Computational design of a minibinder against propane monooxygenase coupling protein

The target was a bacterial propane monooxygenase coupling protein.

Target sequence: MTSTAPQGFSANHTSSNRCGVTLMNNQNGHVVADVMRGKDHVTVTDYPSMIRVDGERVLTFDFDEISKALGFDFDQADFEEIMSTHYGRMVHLDDRTMLFANPEDAAEYIDFDLTPVD

Starting binder sequence: SPLPPPTPEEREVVEAARGMDPDDFVEAVRKRPEILDIFRRGTARYSGKEKFFASAQLEIVEYKLQ

All structures and binding outcomes described here were predicted by computation, and none was measured in an assay.

Under the binder replacement E9->L, the interface was predicted to become neither stronger nor weaker. This exchanged an acidic side chain in helix 1 for a hydrophobic one, but neither binder could be placed reliably on the target. The starting design remained the parent sequence, the best design so far and the basis of the next variant.

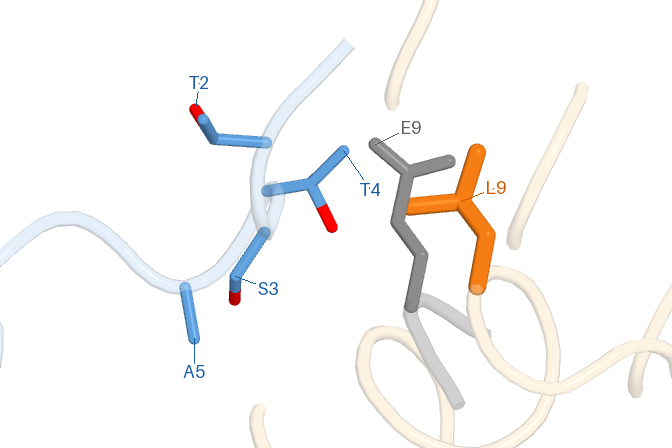
Binder replacement E9->L, with the old side chain in gray, the new one in orange and target T2, S3, T4 and A5 in blue. Each close-up shows one of several predicted models, with close polar atoms joined by dashes; the description keeps to bonds found in a majority of the models.

The complex with the variant bearing R18->Y + Y63->Q was predicted to be looser than with the parent sequence. Helix 1 lost a positive charge and helix 4 an aromatic ring. With no dependable model of either complex, the loss could not be traced to a contact or to either replacement.

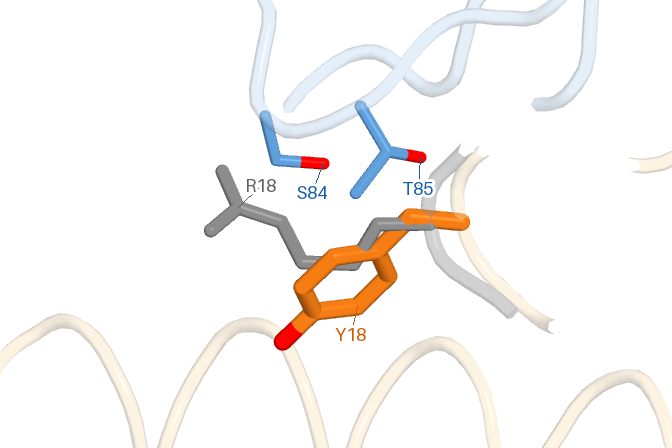
Binder replacement R18->Y with target S84 and T85.

Following D21->E + Y63->I, the target was expected to be bound worse than by the parent sequence. The variant lengthened an acidic loop residue and put a branched aliphatic side chain in helix 4. Its position on the target was uncertain, so contacts offered no explanation.

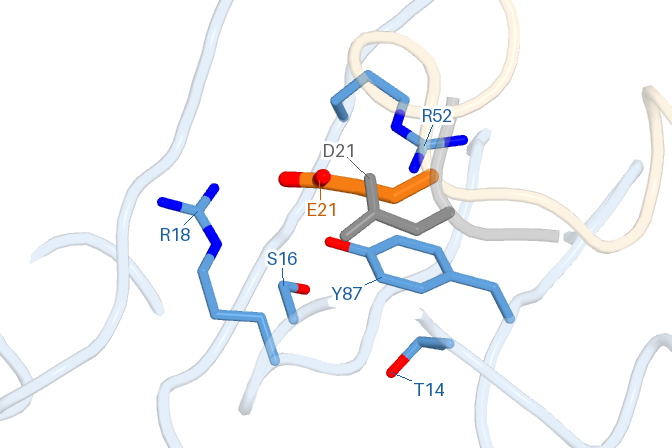
Binder replacement D21->E with target S16, R18, R52 and Y87.

With G19->M + Y63->F, the parent sequence was matched in predicted binding and was retained. The binding mode stayed unresolved. Unlike the two earlier replacements of binder Y63, this one kept an aromatic ring, which suggested that the ring was useful, although each had been paired with another change.

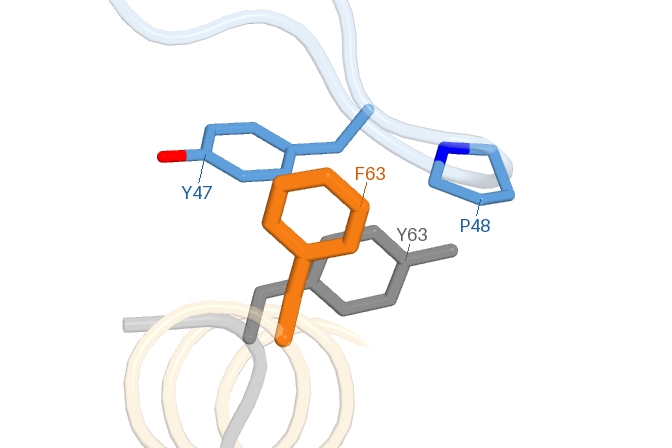
Binder replacement Y63->F with target Y47 and P48.

Under E9->D + A56->V, the computed interface was about as strong as before. A shorter acid in helix 1 and a small branched side chain in helix 4 did not settle the binder on the target, and neither was kept.

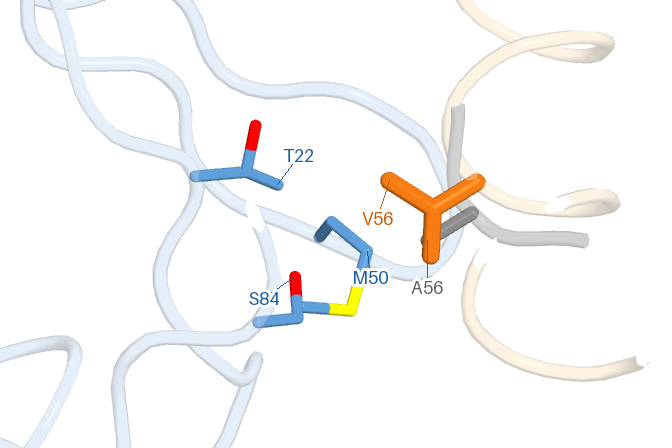
Binder replacement A56->V with target T22, M50 and S84.

The complex bearing K64->R was predicted to be about as tight as that of the parent sequence. The lysine's contacts had been undefined, whereas the arginine in helix 4 lay against target Y47. A flat guanidinium group suits an aromatic neighbor, but this contact brought no evident gain, and the lysine stayed.

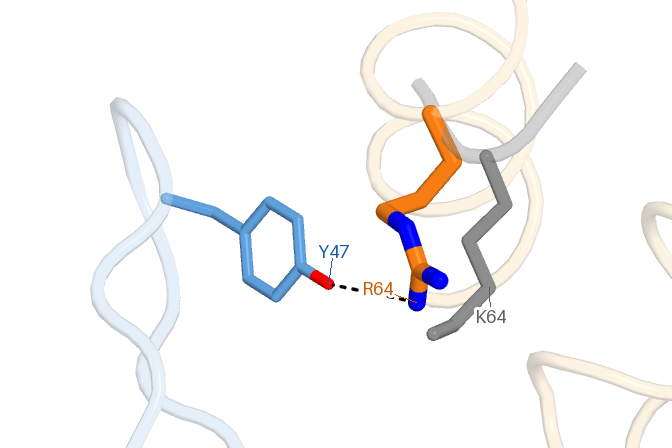
Binder replacement K64->R with target Y47.

Following I35->L, the target was expected to be bound as well as by the parent sequence. The replacement only moved the branch point of a hydrophobic side chain in helix 3. It yielded no trustworthy binding geometry and was not adopted.

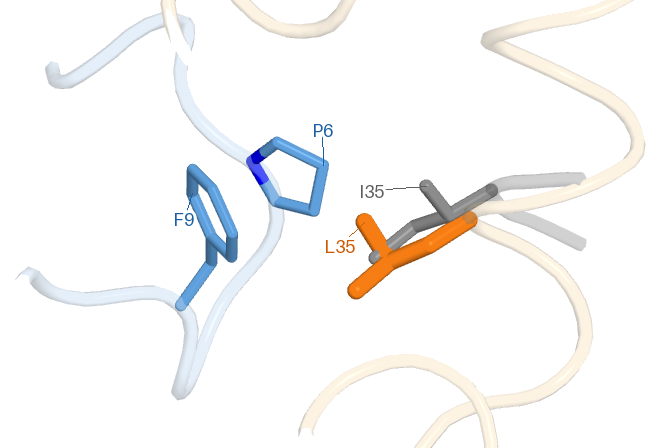
Binder replacement I35->L with target P6 and F9.

With P22->Q, the parent sequence remained the better predicted binder. Proline restricts the backbone and often suits the start of a helix, so its removal may have unsettled helix 2. No reliable contacts were available to support that inference.

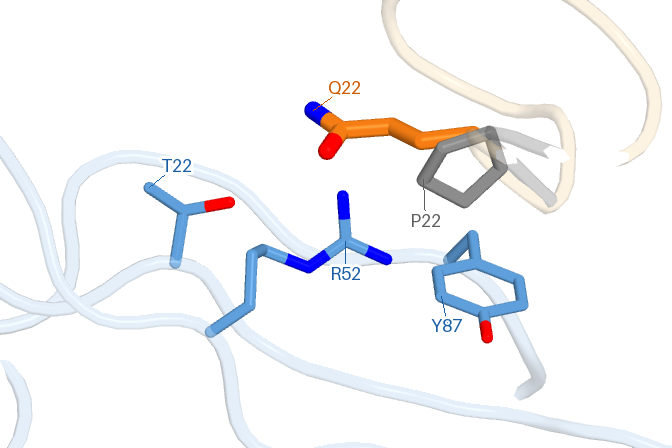
Binder replacement P22->Q with target T22, R52 and Y87.

Under E9->P + D21->A, the modelled strength of the interface was essentially unchanged. Removing acidic groups from helix 1 and the following loop left the binder's placement uncertain, and the variant was set aside.

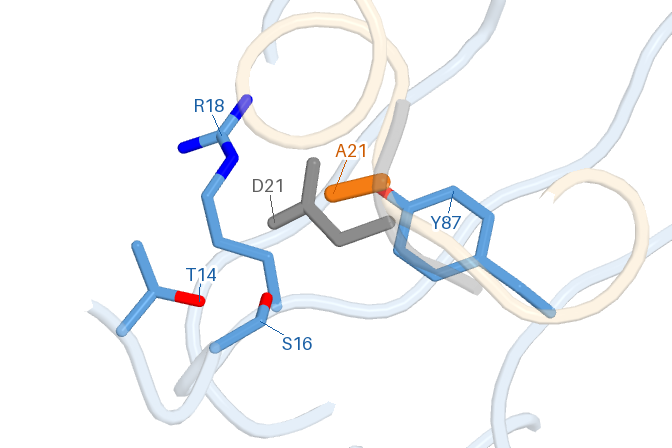
Binder replacement D21->A with target T14, S16, R18 and Y87.

The complex bearing F25->L was computed to be neither tighter nor looser than that of the parent sequence. This helix 2 position lost its ring but stayed hydrophobic, and contacts could not be assigned in either form. The starting design was still the parent sequence.

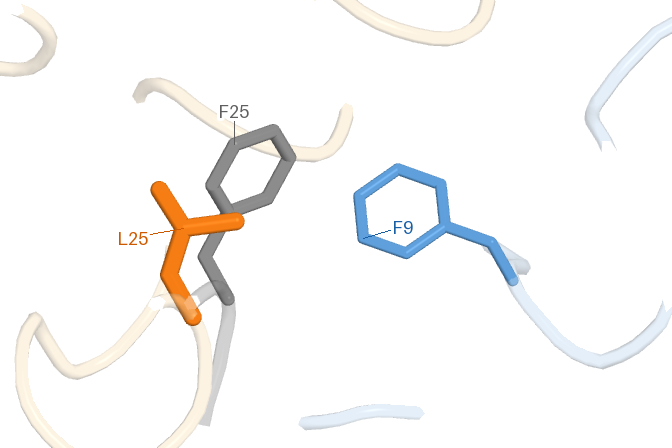
Binder replacement F25->L with target F9.

Following A56->L, the target was predicted to be bound better than by the parent sequence. The binder now took up a defined position, with L56 in helix 4 resting against target M50. Leucine probably reached this nonpolar side chain where alanine, and the valine tried earlier alongside E9->D, were too short. The variant became the parent sequence.

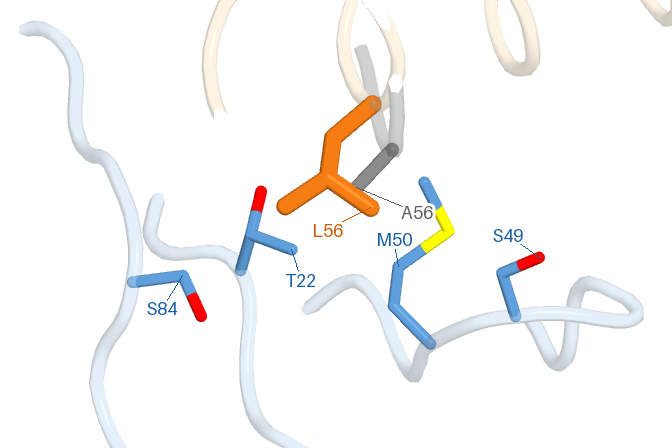
Binder replacement A56->L with target T22, S49, M50 and S84.

With R32->Q, the new parent sequence was outperformed in predicted binding. The loop arginine had only grazed target P6, and the glutamine brushed both P6 and Q7. Elsewhere, binder A28 gained packing against target F9, and binder I38 against target P6. The smaller, neutral side chain may have let the target's N-terminal segment lie closer to the binder. The replacement was carried forward.

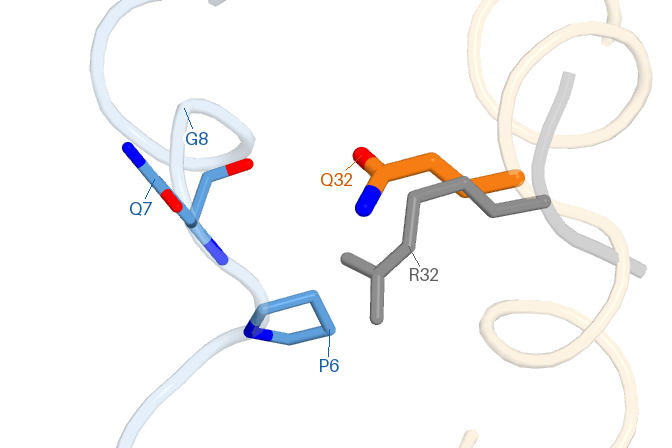
Binder replacement R32->Q with target P6, Q7 and G8.

Under D24->V + Q57->E, the interface was predicted to become stronger. In binder helix 2, D24 had made marginal contact with target T14 and S16, whereas V24 packed against target H13. In helix 4, Q57 had scarcely reached target R52, whereas E57 formed a salt bridge with it and a hydrogen bond to target T85. Binder P22 lost its packing against R52. The new charge pair was a plausible source of the gain, but the replacements were not tested separately. Both entered the parent sequence.

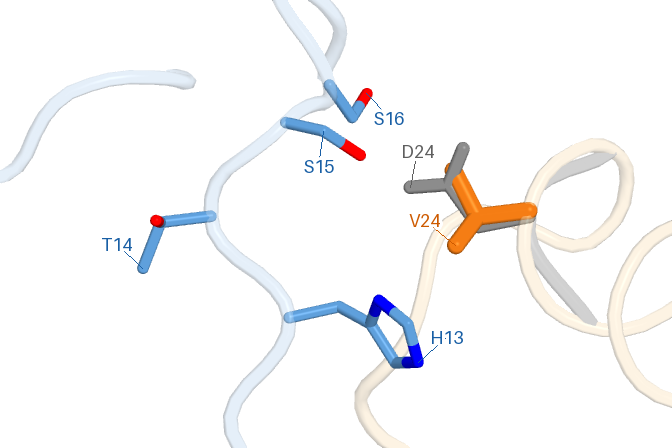
Binder replacement D24->V with target H13, T14, S15 and S16.

The complex bearing E59->K was predicted to be far looser than that of the parent sequence. E59 in helix 4 had packed against target P48 and M50 and formed hydrogen bonds with the backbone and side chain of target S49. With lysine, the binder could no longer be positioned reliably. A lysine side chain cannot accept hydrogen bonds as a carboxylate does, so an anchor on this target loop was probably lost. E59 was retained.

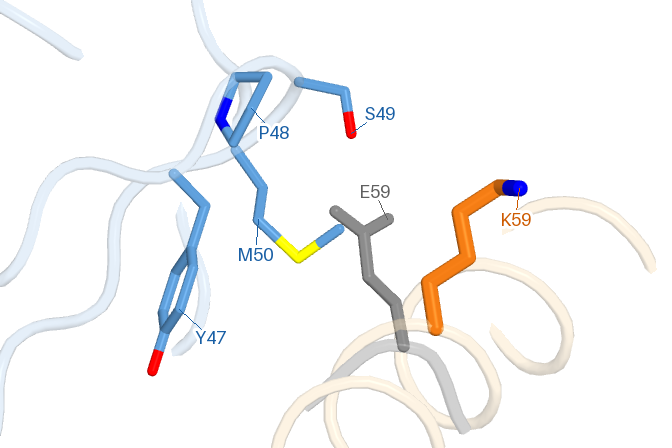
Binder replacement E59->K with target Y47, P48, S49 and M50.

Following F53->K + V61->I, the target was expected to be bound better than by the parent sequence. In binder helix 4, F53 had lain against target S84 and T85, while K53 kept only the contact with T85. Position 61 made no persistent target contact with either side chain. Lysine may have suited this polar patch better than a phenyl ring, but the contacts did not explain the gain or show which replacement caused it. Both were carried forward.

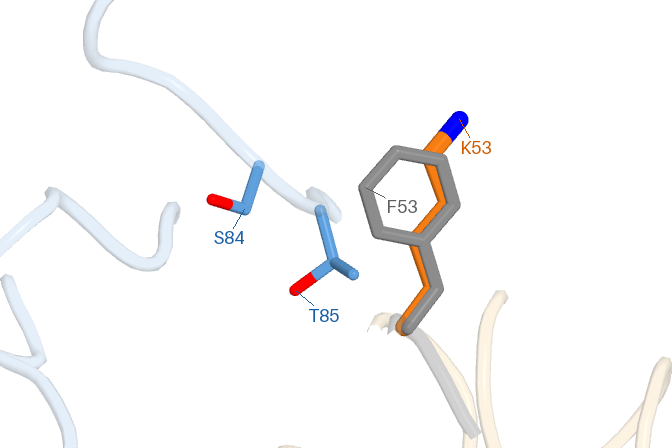
Binder replacement F53->K with target S84 and T85.

With L56->M, the parent sequence remained by far the better predicted binder. Leucine had packed against target M50, and methionine reached target T22 and S84 as well. Binder M20 also gained contact with target H13, but binder E59 lost its packing against target S49. The longer, more flexible side chain may have shifted helix 4 from its preferred fit, so that wider contact did not mean better predicted binding. L56 was kept.

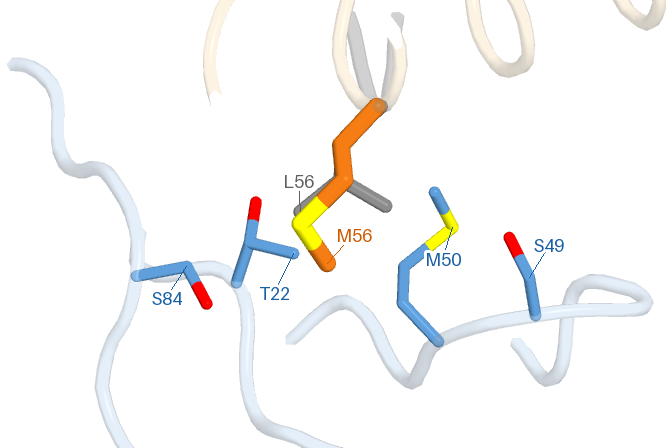
Binder replacement L56->M with target T22, S49, M50 and S84.

Under F25->A + E57->R, the interface was predicted to become much weaker. Binder A25 still touched target F9, as F25 had, and binder A17 and M20 now did too. Binder R57 merely packed against target T85, without the glutamate's hydrogen bond to that residue or its salt bridge to target R52, and binder E59 lost its packing against target S49. A positive charge near R52 was probably unfavorable, although the smaller side chain at binder position 25 may also have contributed. Neither replacement was kept.

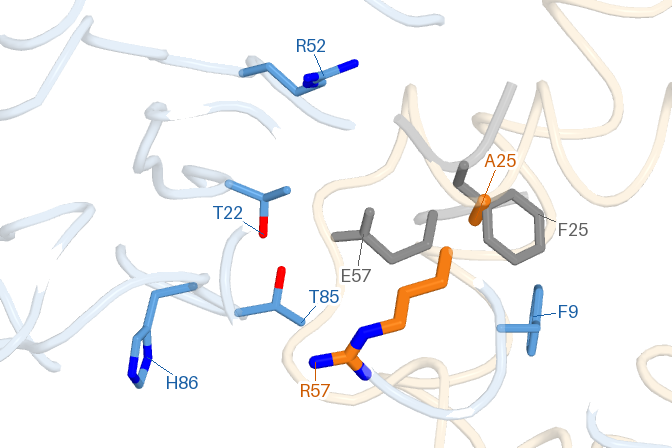
Binder replacements F25->A + E57->R with target F9, T22, R52, T85 and H86.

The best design overall carried D24->V + R32->Q + F53->K + A56->L + Q57->E + V61->I. It was predicted to bind far better than the starting design, and its interface was modelled with confidence.

Final binder sequence: SPLPPPTPEEREVVEAARGMDPDVFVEAVRKQPEILDIFRRGTARYSGKEKFKASLELEIIEYKLQ

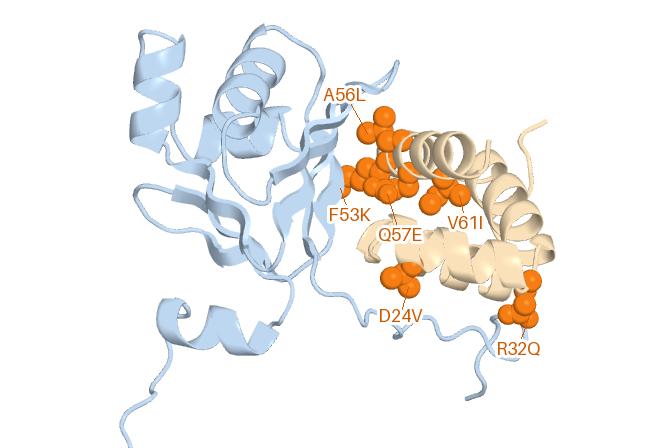
The whole final complex, with the target in pale blue, the binder in pale orange and side chains that differ from the start as orange spheres.

The predictions favored a binder whose helix 4 covered target Y47 to R52 and reached target T85. On the binder, this meant leucine at 56 against target M50, glutamate at 57 to pair with target R52, and glutamate at 59 to accept hydrogen bonds from target S49. Hydrophobic I60 packed against target Y47, M50 and R52, aromatic Y63 against target Y47 and P48, and K53 against target T85.

The favored design also held the target's N-terminal segment. Nonpolar binder residues A16, F25, A28 and I35 gathered around target F9, and binder I38 met target P6. Polar side chains supplied hydrogen bonds, from binder E12 to target S3, T4 and A5, and from binder Q32 to the backbone of target Q7. In addition, binder D21 formed a hydrogen bond with target S16, binder P22 lay against target Y87, and binder D23 paired with target R18. Many of these positions were never varied, so their roles rested on the modelled structure alone, and binder V24 and I61 were not among the final contacts.

The predictions argued against lysine at binder position 59, methionine at 56 and glutamine at 22. Less certainly, because the replacements came in pairs, they also disfavored arginine at 57, alanine at 25 and loss of the aromatic ring at 63.